# Fitting a minibinder to an Lrp/AsnC family regulator

The surface this binder covers combines a stretch of helix, two strands and their neighbouring loops, with hydrophobic side chains lying beside charged and polar ones. It belongs to an Lrp/AsnC family transcriptional regulator from an unclassified Novosphingobium. The binder, a 68-residue miniprotein, meets it with its second and third helices and the loop between them.

Target sequence: MARHKRLEKLGVITGYRTEIALALIRPSIRVMIEMRLARHSTDDFRHLEMLLREDNRVLEAAEISGKMDYYASLCLRDMNELRDFIDNLTGKAPVIEAVNSFVVLHMAKSPIVPPLE

Starting binder: SEEREAARLRKRAQKVMAKIEEGPSEELEAELKESIVALANFLLKNDSDELEPIFQQAYEMLQRMYEQ

Structure prediction before any mutation:
Amino acid sequence: MARHKRLEKLGVITGYRTEIALALIRPSIRVMIEMRLARHSTDDFRHLEMLLREDNRVLEAAEISGKMDYYASLCLRDMNELRDFIDNLTGKAPVIEAVNSFVVLHMAKSPIVPPLE
Amino acid sequence: SEEREAARLRKRAQKVMAKIEEGPSEELEAELKESIVALANFLLKNDSDELEPIFQQAYEMLQRMYEQ
């Protein structure tokens, strides 16, 4: 370990810690999902919303018009995690009767920060 | 069989990625996308320790191509 002129010579422990943190939080895939519910009660929607709100992998979630009832945007490590996410969500919210998944191939436009500033 | 399909998907993805390493093109980008979609559809239905890393490699390659 003769390369310890690294942090002590520079007095920078933060740089070393930063490299580890980036490796731990790097997302791997973006996925969009649509969900249809078997019932449309206020309690069923509130329960689903709570589950989605509490999961840090969910970046965005919204009730939508059309044939599907709910939308979510996800940031996940891989396809195994996506399958596990869907299985866990439908297990906790059995009112979900159908899920469509869309892996994002290219993000052509990033979310725009509202001009509130 | 699922095993035979997994081997076919792996070979297809690896071949496209190898060609891209030699030189990217719009045609190869389209082939990579098709391979990613096929891998994603398979992995939504099947656990595969073999294909998961192949999917990740192809997906990351596509992201890098858009970053240049």
């Amino acid at each position: 370990m003769a390369r310890h002129k690294r942090l002590e010579k520079l007095g920078v422990i933060t740089g070393y810690r930063t490299e580890i943190a980036l490796a731990l939080i790097r997302p791997s895939i973006r996925v969009m999902i649509e969900m249809r519910l078997a019932r449309h009660s206020t309690d069923d929607f509130r329960h689903l919303e709570m589950l989605l709100r509490e999961d840090n992998r969910v970046l965005e979630a919204a009730e939508i018009s059309g044939k599907m009832d709910y939308y979510a945007s996800l940031c996940l490590r891989d396809m195994n995690e996506l399958r596990d996410f869907i299985d866990n969500l439908t297990g906790k919210a059995p009112v979900i009767e159908a899920v469509n998944s869309f892996v994002v191939l290219h993000m052509a436009k990033s979310p725009i920060v509202p001009p509130l500033e | 069989s699922e095993e035979r399909e997994a081997a076919r998907l792996r070979k297809r993805a690896q071949k496209v990625m190898a060609k891209i390493e030699e030189g990217p093109s719009e045609e190869l980008e389209a082939e990579l996308k098709e391979s990613i979609v096929a891998l994603a559809n398979f992995l939504l239905k099947n656990d595969s320790d073999e294909l998961e890393p192949i999917f990740q490699q192809a997906y990351e390659m596509l992201q890098r191509m858009y970053e240049q």

All structures and binding effects described here come from computation rather than measurement. Each variant makes substitutions in the incumbent, the best binder design so far, and is compared with it.

## 1. F55I+L62F

In binder helix 3, Phe55 rests against the target's Met79 and Leu62 against its Leu105. What happens if the first loses an aromatic ring and the second gains one?

Prediction: Predicted affinity falls sharply, and the model cannot place the binder reliably. Both sites stay hydrophobic, so shape probably matters at one or both.

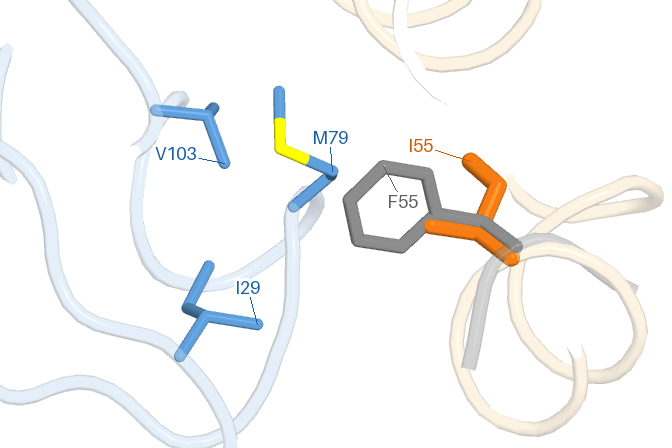
F55I laid onto the incumbent's pose, with the old side chain gray, the new one orange, and target Ile29, Met79 and Val103 blue. Only one of the repeated predictions is pictured each time, with dashes for its possible hydrogen bonds; the description keeps to bonds found in a majority of the models.

## 2. L44R+E52D+F55Y+Y59K

Binder Leu44 touches target Met79, Leu82 and Ser101, while binder Glu52 and Phe55 also meet Met79. Binder Tyr59 lies on target Ile29 and Val103 and hydrogen-bonds to the backbone of Arg30 and Val104. How does a more polar face fare?

Prediction: This variant is far inferior by the score, with no dependable bound structure. Placing charges against hydrophobic surface is a plausible cause, though the four effects cannot be separated.

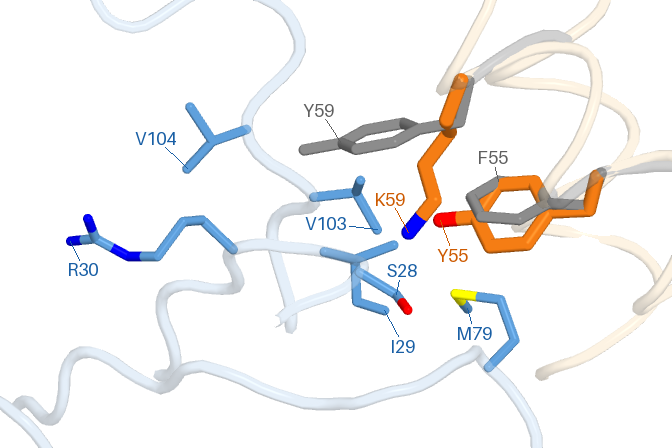
Y59K+F55Y laid onto the incumbent's pose, near target Ile29, Arg30, Met79 and Val103.

## 3. S25T

Ser25 sits in a binder loop and makes no lasting contact with the target. Does an added methyl group matter?

Prediction: The substitution is predicted to be harmless but brings no gain, so it is not kept. Thr25 makes no stable contact either, which probably explains the tie.

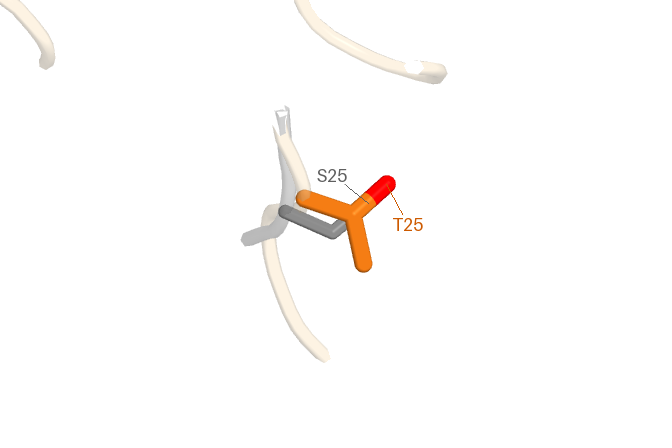
S25T, with no target residue close enough to be drawn.

## 4. L43Y+E52S

Binder Leu43, in helix 2, leans on target Met79. Binder Glu52, in helix 3, lies against target Asp78, Met79 and Asn80, hydrogen-bonding to the backbone of the latter two. What follows from enlarging one and shortening the other?

Prediction: The variant is less likely to bind, by the model. Tyr43 reaches target Met79, Asn80 and Arg83 and hydrogen-bonds to Asn80, but Ser52 only grazes Asn80, and binder Ala40 loses Met79. The tyrosine's new contacts may fail to make up for those losses.

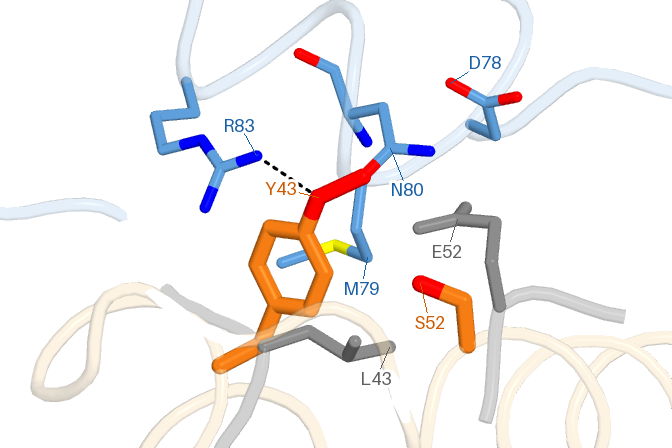
L43Y+E52S beside target Asp78, Met79, Asn80 and Arg83.

## 5. L44E+Y66S

Binder Leu44 sits among target Met79, Leu82 and Ser101, and Tyr66, near the binder's end, lies against target His106. What do an acid and a small alcohol do in their places?

Prediction: The pair is predicted to be very harmful, and no convincing complex emerges. Glutamate may pay heavily for shedding water beside hydrophobic residues, although the missing tyrosine ring could also contribute.

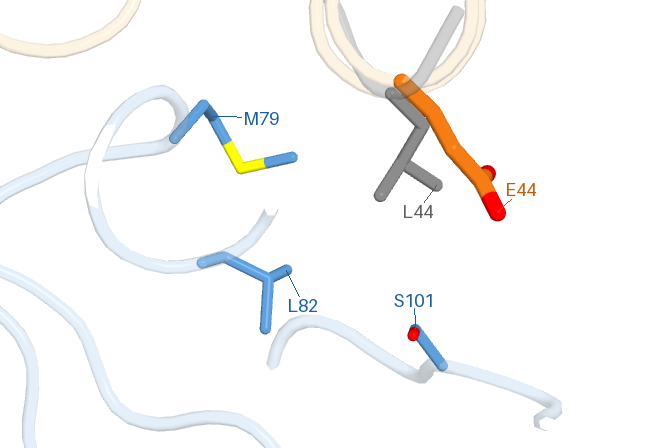
L44E laid onto the incumbent's pose, with target Met79, Leu82 and Ser101.

## 6. L43G

Binder Leu43 touches target Met79, and its backbone hydrogen-bonds to target Arg83. What if its side chain is removed?

Prediction: Predicted affinity falls. Gly43 merely brushes Arg83, and binder Leu44 loses target Ser101. The backbone of binder Ser48 gains a hydrogen bond to Arg83, but binder Asp47 now approaches the similarly charged target Asp87. Lost cover over Met79 and glycine's tendency to loosen helices are both likely costs.

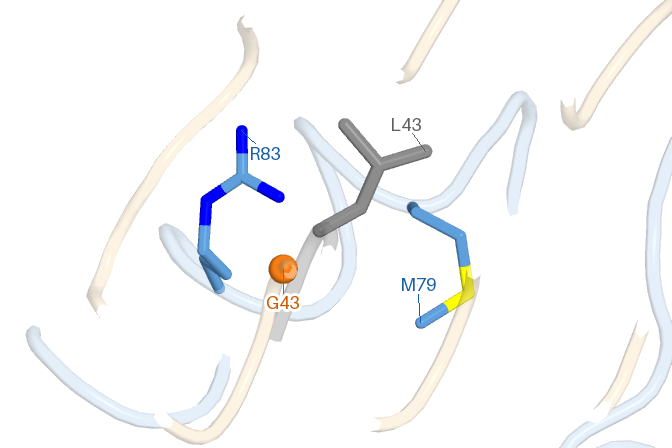
L43G with target Met79 and Arg83.

## 7. L43V+L44Y

Both binder leucines contact target Met79, and Leu44 also reaches target Leu82 and Ser101. How does a smaller residue at 43 work with a larger one at 44?

Prediction: By the score, the result is inferior. Val43 keeps Met79 but lacks the backbone hydrogen bond to target Arg83, while Tyr44 leaves Met79 and Ser101 to lie on target Leu82, Arg83 and Ile86. The ring may be too big for leucine's niche, or valine may suit the helix poorly.

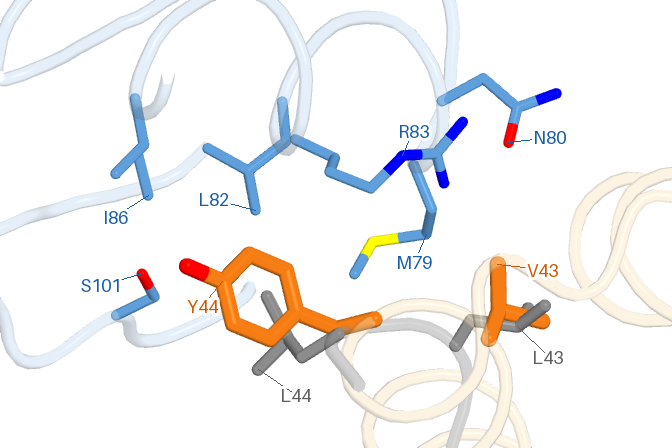
L43V+L44Y among target Met79, Leu82, Arg83, Ile86 and Ser101.

## 8. L44V

What if binder Leu44 alone is shortened, where it meets target Met79, Leu82 and Ser101?

Prediction: Predicted affinity is about unchanged, and the incumbent stays. Val44 makes only glancing contact with those residues and with target Arg83 and Ile86. Tight packing here appears dispensable, at least when the side chain remains compact and nonpolar.

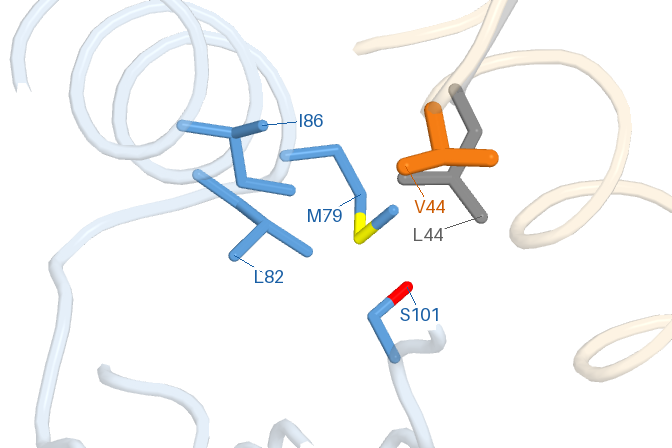
L44V with target Met79, Leu82, Ile86 and Ser101.

## 9. A40M+F55I+Y59D+Y66S

Binder Ala40 and Phe55 touch target Met79, while binder Tyr59 covers target Ile29 and Val103, and binder Tyr66 meets target His106. What comes of enlarging the alanine and replacing all three rings?

Prediction: Binding becomes much less likely, by the model, which finds no trustworthy arrangement. Lost aromatic packing, an acid facing hydrophobic strand residues and crowding at Met79 are all possible causes.

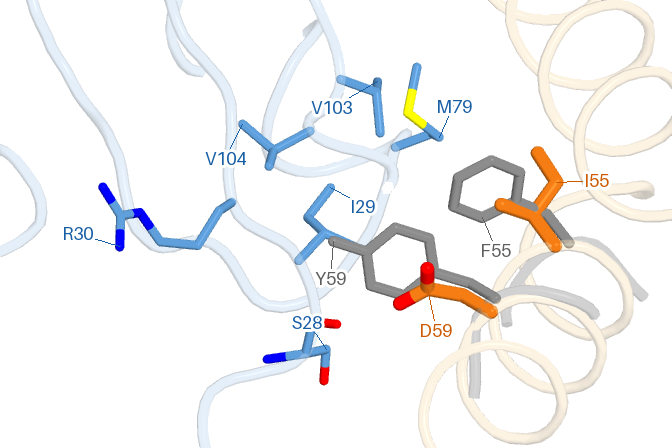
Y59D+F55I laid onto the incumbent's pose, near target Ile29, Arg30, Met79 and Val103.

## 10. E52W+Q56H

Binder Glu52 and Gln56 both contact target Asp78, with Glu52 bringing a like charge close as it hydrogen-bonds to the adjacent backbone. How do two aromatic side chains fare here?

Prediction: They are far inferior by the score, leaving the binder's position uncertain. Tryptophan removes the repulsion but probably cannot reproduce glutamate's hydrogen bonds. Histidine's share is unknown.

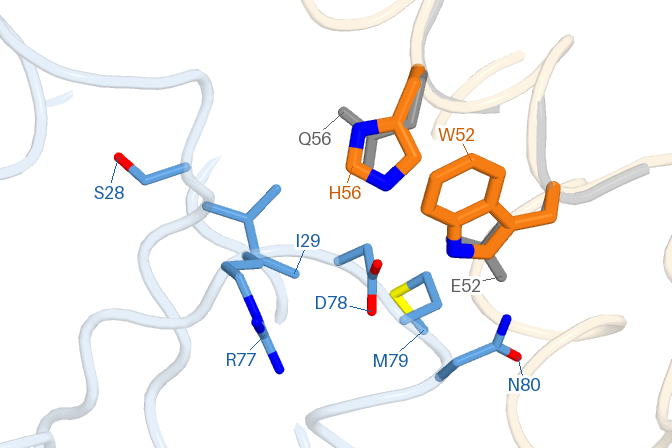
E52W+Q56H near target Arg77, Asp78, Met79 and Asn80.

## 11. A40E+L43I+D47Q+F55Y

Binder Ala40, Leu43 and Phe55 surround target Met79, and Asp47 in the binder's loop forms a salt bridge with target Arg83. What happens when the loop loses that charge and the cluster becomes more polar?

Prediction: There is a large fall in predicted affinity, and no reliable contacts can be read. A carboxylate and a hydroxyl beside the nonpolar Met79 are reasonable suspects, but neither is tested alone.

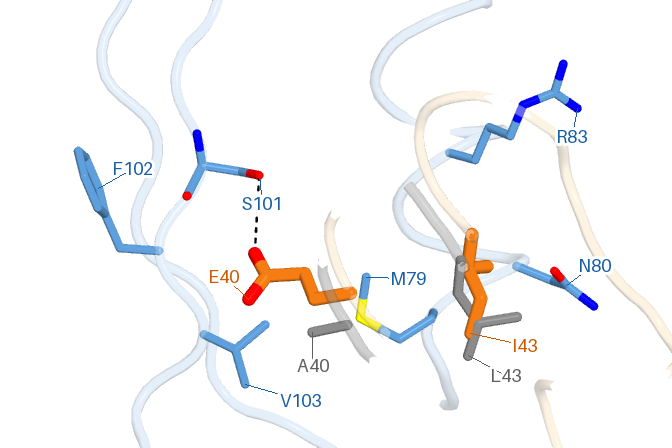
A40E+L43I with target Met79, Arg83, Ser101 and Val103.

## 12. Q56V

Binder Gln56, in helix 3, rests on target Asp78. What does a short hydrophobic side chain do there?

Prediction: Predicted affinity rises, and the Q56V variant becomes the incumbent. Val56 only skims target Arg77 and Asp78, so its contacts do not explain the gain. Perhaps a compact residue costs less to hold at this edge than a flexible, polar one.

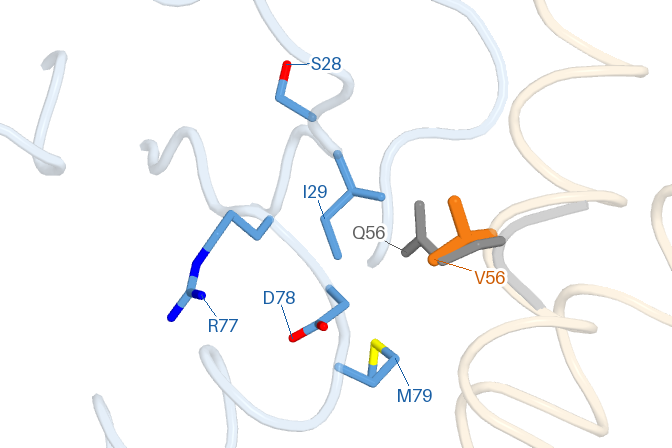
Q56V near target Ile29, Arg77, Asp78 and Met79.

## 13. A40M+D47E+E52G+F55Y

Binder Ala40 touches target Met79, and binder Phe55 now touches both Met79 and Ile29. Binder Asp47 pairs with target Arg83, while binder Glu52 hydrogen-bonds to the target backbone. How does changing all four turn out?

Prediction: The combination is predicted to be strongly harmful, with no settled binding mode. Glycine has no side chain to make Glu52's bonds, and the larger residues at 40 and 55 may crowd Met79.

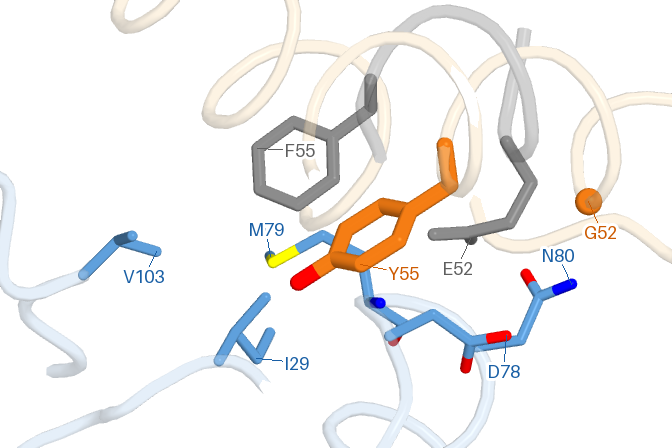
F55Y+E52G laid onto the incumbent's pose, with target Ile29, Asp78, Met79 and Asn80.

## 14. K33G+I36M+D47L+Y66F

Lys33 and Ile36, in binder helix 2, lie against target Leu105. Binder Tyr66 meets target His106, and binder Asp47 pairs with target Arg83. What does a less polar set achieve?

Prediction: By the model, this variant is much less likely to bind, and its placement is unresolved. Glycine may weaken helix 2 and its packing on Leu105, but no single substitution can be blamed.

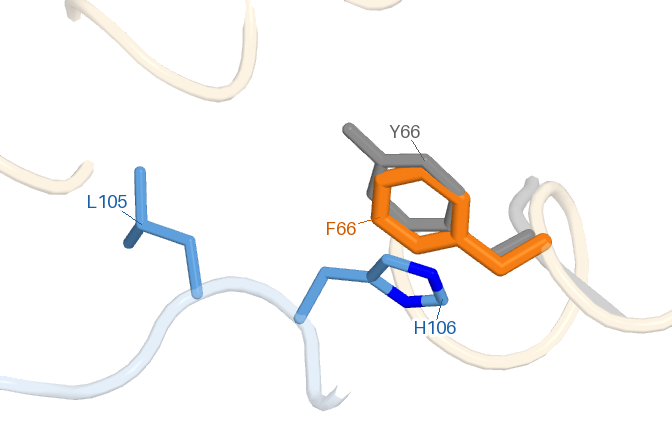
Y66F beside target Leu105 and His106.

## 15. E52N+P53R

Binder Glu52 hydrogen-bonds to the backbone of target Met79 and Asn80, close to the negative Asp78. Binder Pro53 has no regular target partner. What do an amide and an arginine bring to helix 3?

Prediction: The variant is superior by the score, and both substitutions join Q56V in the incumbent. Asn52 keeps the backbone hydrogen bonds and adds one to Asp78. Elsewhere, binder Asp49 hydrogen-bonds to Asn80, the backbone of binder Asn46 bonds to target Arg83, and binder Phe55 reaches target Val103. Exchanging repulsion for a hydrogen bond plausibly helps. Arg53 makes no lasting contact, but replacing proline could also alter how the helix sits.

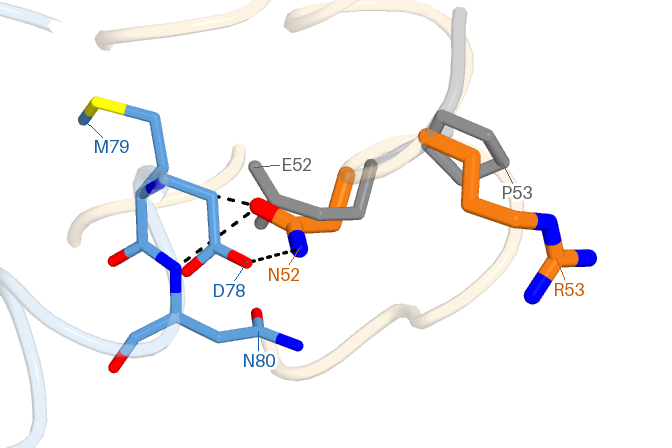
E52N+P53R with target Asp78, Met79 and Asn80.

## 16. R4A+E22A

Arg4 and Glu22 lie in binder helix 1, neither in sustained contact with the target. Does trimming both to alanine matter?

Prediction: The variant is about level by the score and is not carried forward. Neither alanine engages the target, consistent with these positions lying outside the interface.

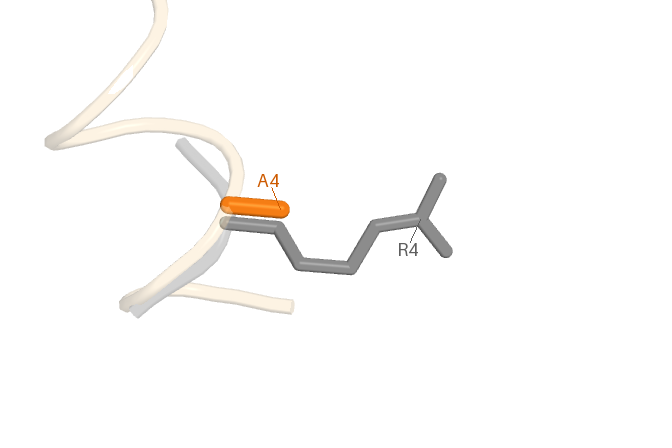
R4A, with no target residue near enough to show.

## 17. E29M+D47K+S48N+R64E

In the binder's loop, Asp47 forms the salt bridge with target Arg83, and Ser48 grazes target Asn80. Binder Glu29 and Arg64, in helices 2 and 3, have no stable target contacts. What follows from this redistribution of charge?

Prediction: The set is predicted to be helpful and is carried forward whole. Lys47 lies against Arg83 without a salt bridge, Asn48 still only grazes Asn80, and Met29 and Glu64 find no lasting partner. Binder Asn46 also loses its backbone bond to Arg83. These contacts do not account for the gain, but they suggest that the salt bridge is dispensable.

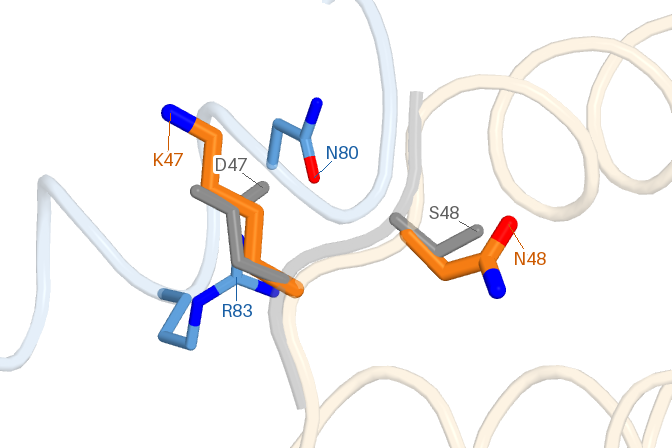
D47K+S48N beside target Asn80 and Arg83.

## What the target wants from a binder

The best design overall carries E29M+D47K+S48N+E52N+P53R+Q56V+R64E. It is far superior to the start by the score, and its interface is modelled with confidence.

Final binder: SEEREAARLRKRAQKVMAKIEEGPSEELMAELKESIVALANFLLKNKNDELNRIFVQAYEMLQEMYEQ

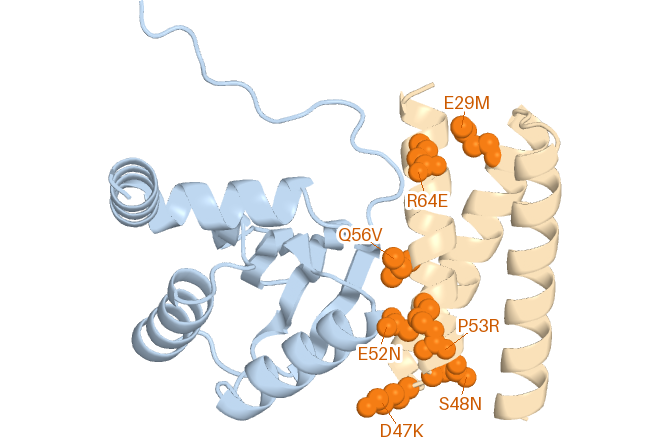
The final complex, with the target pale blue, the binder pale orange, and side chains that differ from the start as orange spheres.

The predictions favor a hydrophobic collar around target Met79, formed by binder Ala40, Leu43, Leu44 and Phe55. Removing the side chain at 43 is costly, whereas valine is tolerated at 44. The favored designs also keep binder Tyr59, which combines ring packing on target Ile29 and Val103 with hydrogen bonds to the backbone. Farther along, binder Lys33, Ile36, Val37 and Leu62 enclose target Leu105, binder Gln63 bonds to its backbone, and binder Tyr66 covers target His106. None of these contacts beyond the collar is tested singly.

At the polar edge around target Asp78 and Asn80, the predictions favor a compact valine at binder position 56 and a neutral, hydrogen-bonding asparagine at 52, the latter tested only together with Arg53. Binder position 47 need not be acidic. They disfavor variants that put charge into the collar or at 59, replace the rings at 55 and 59, introduce glycine into the contacting helices, or give up the hydrogen bonds from 52 to the target backbone, although most of these warnings rest on several substitutions made together.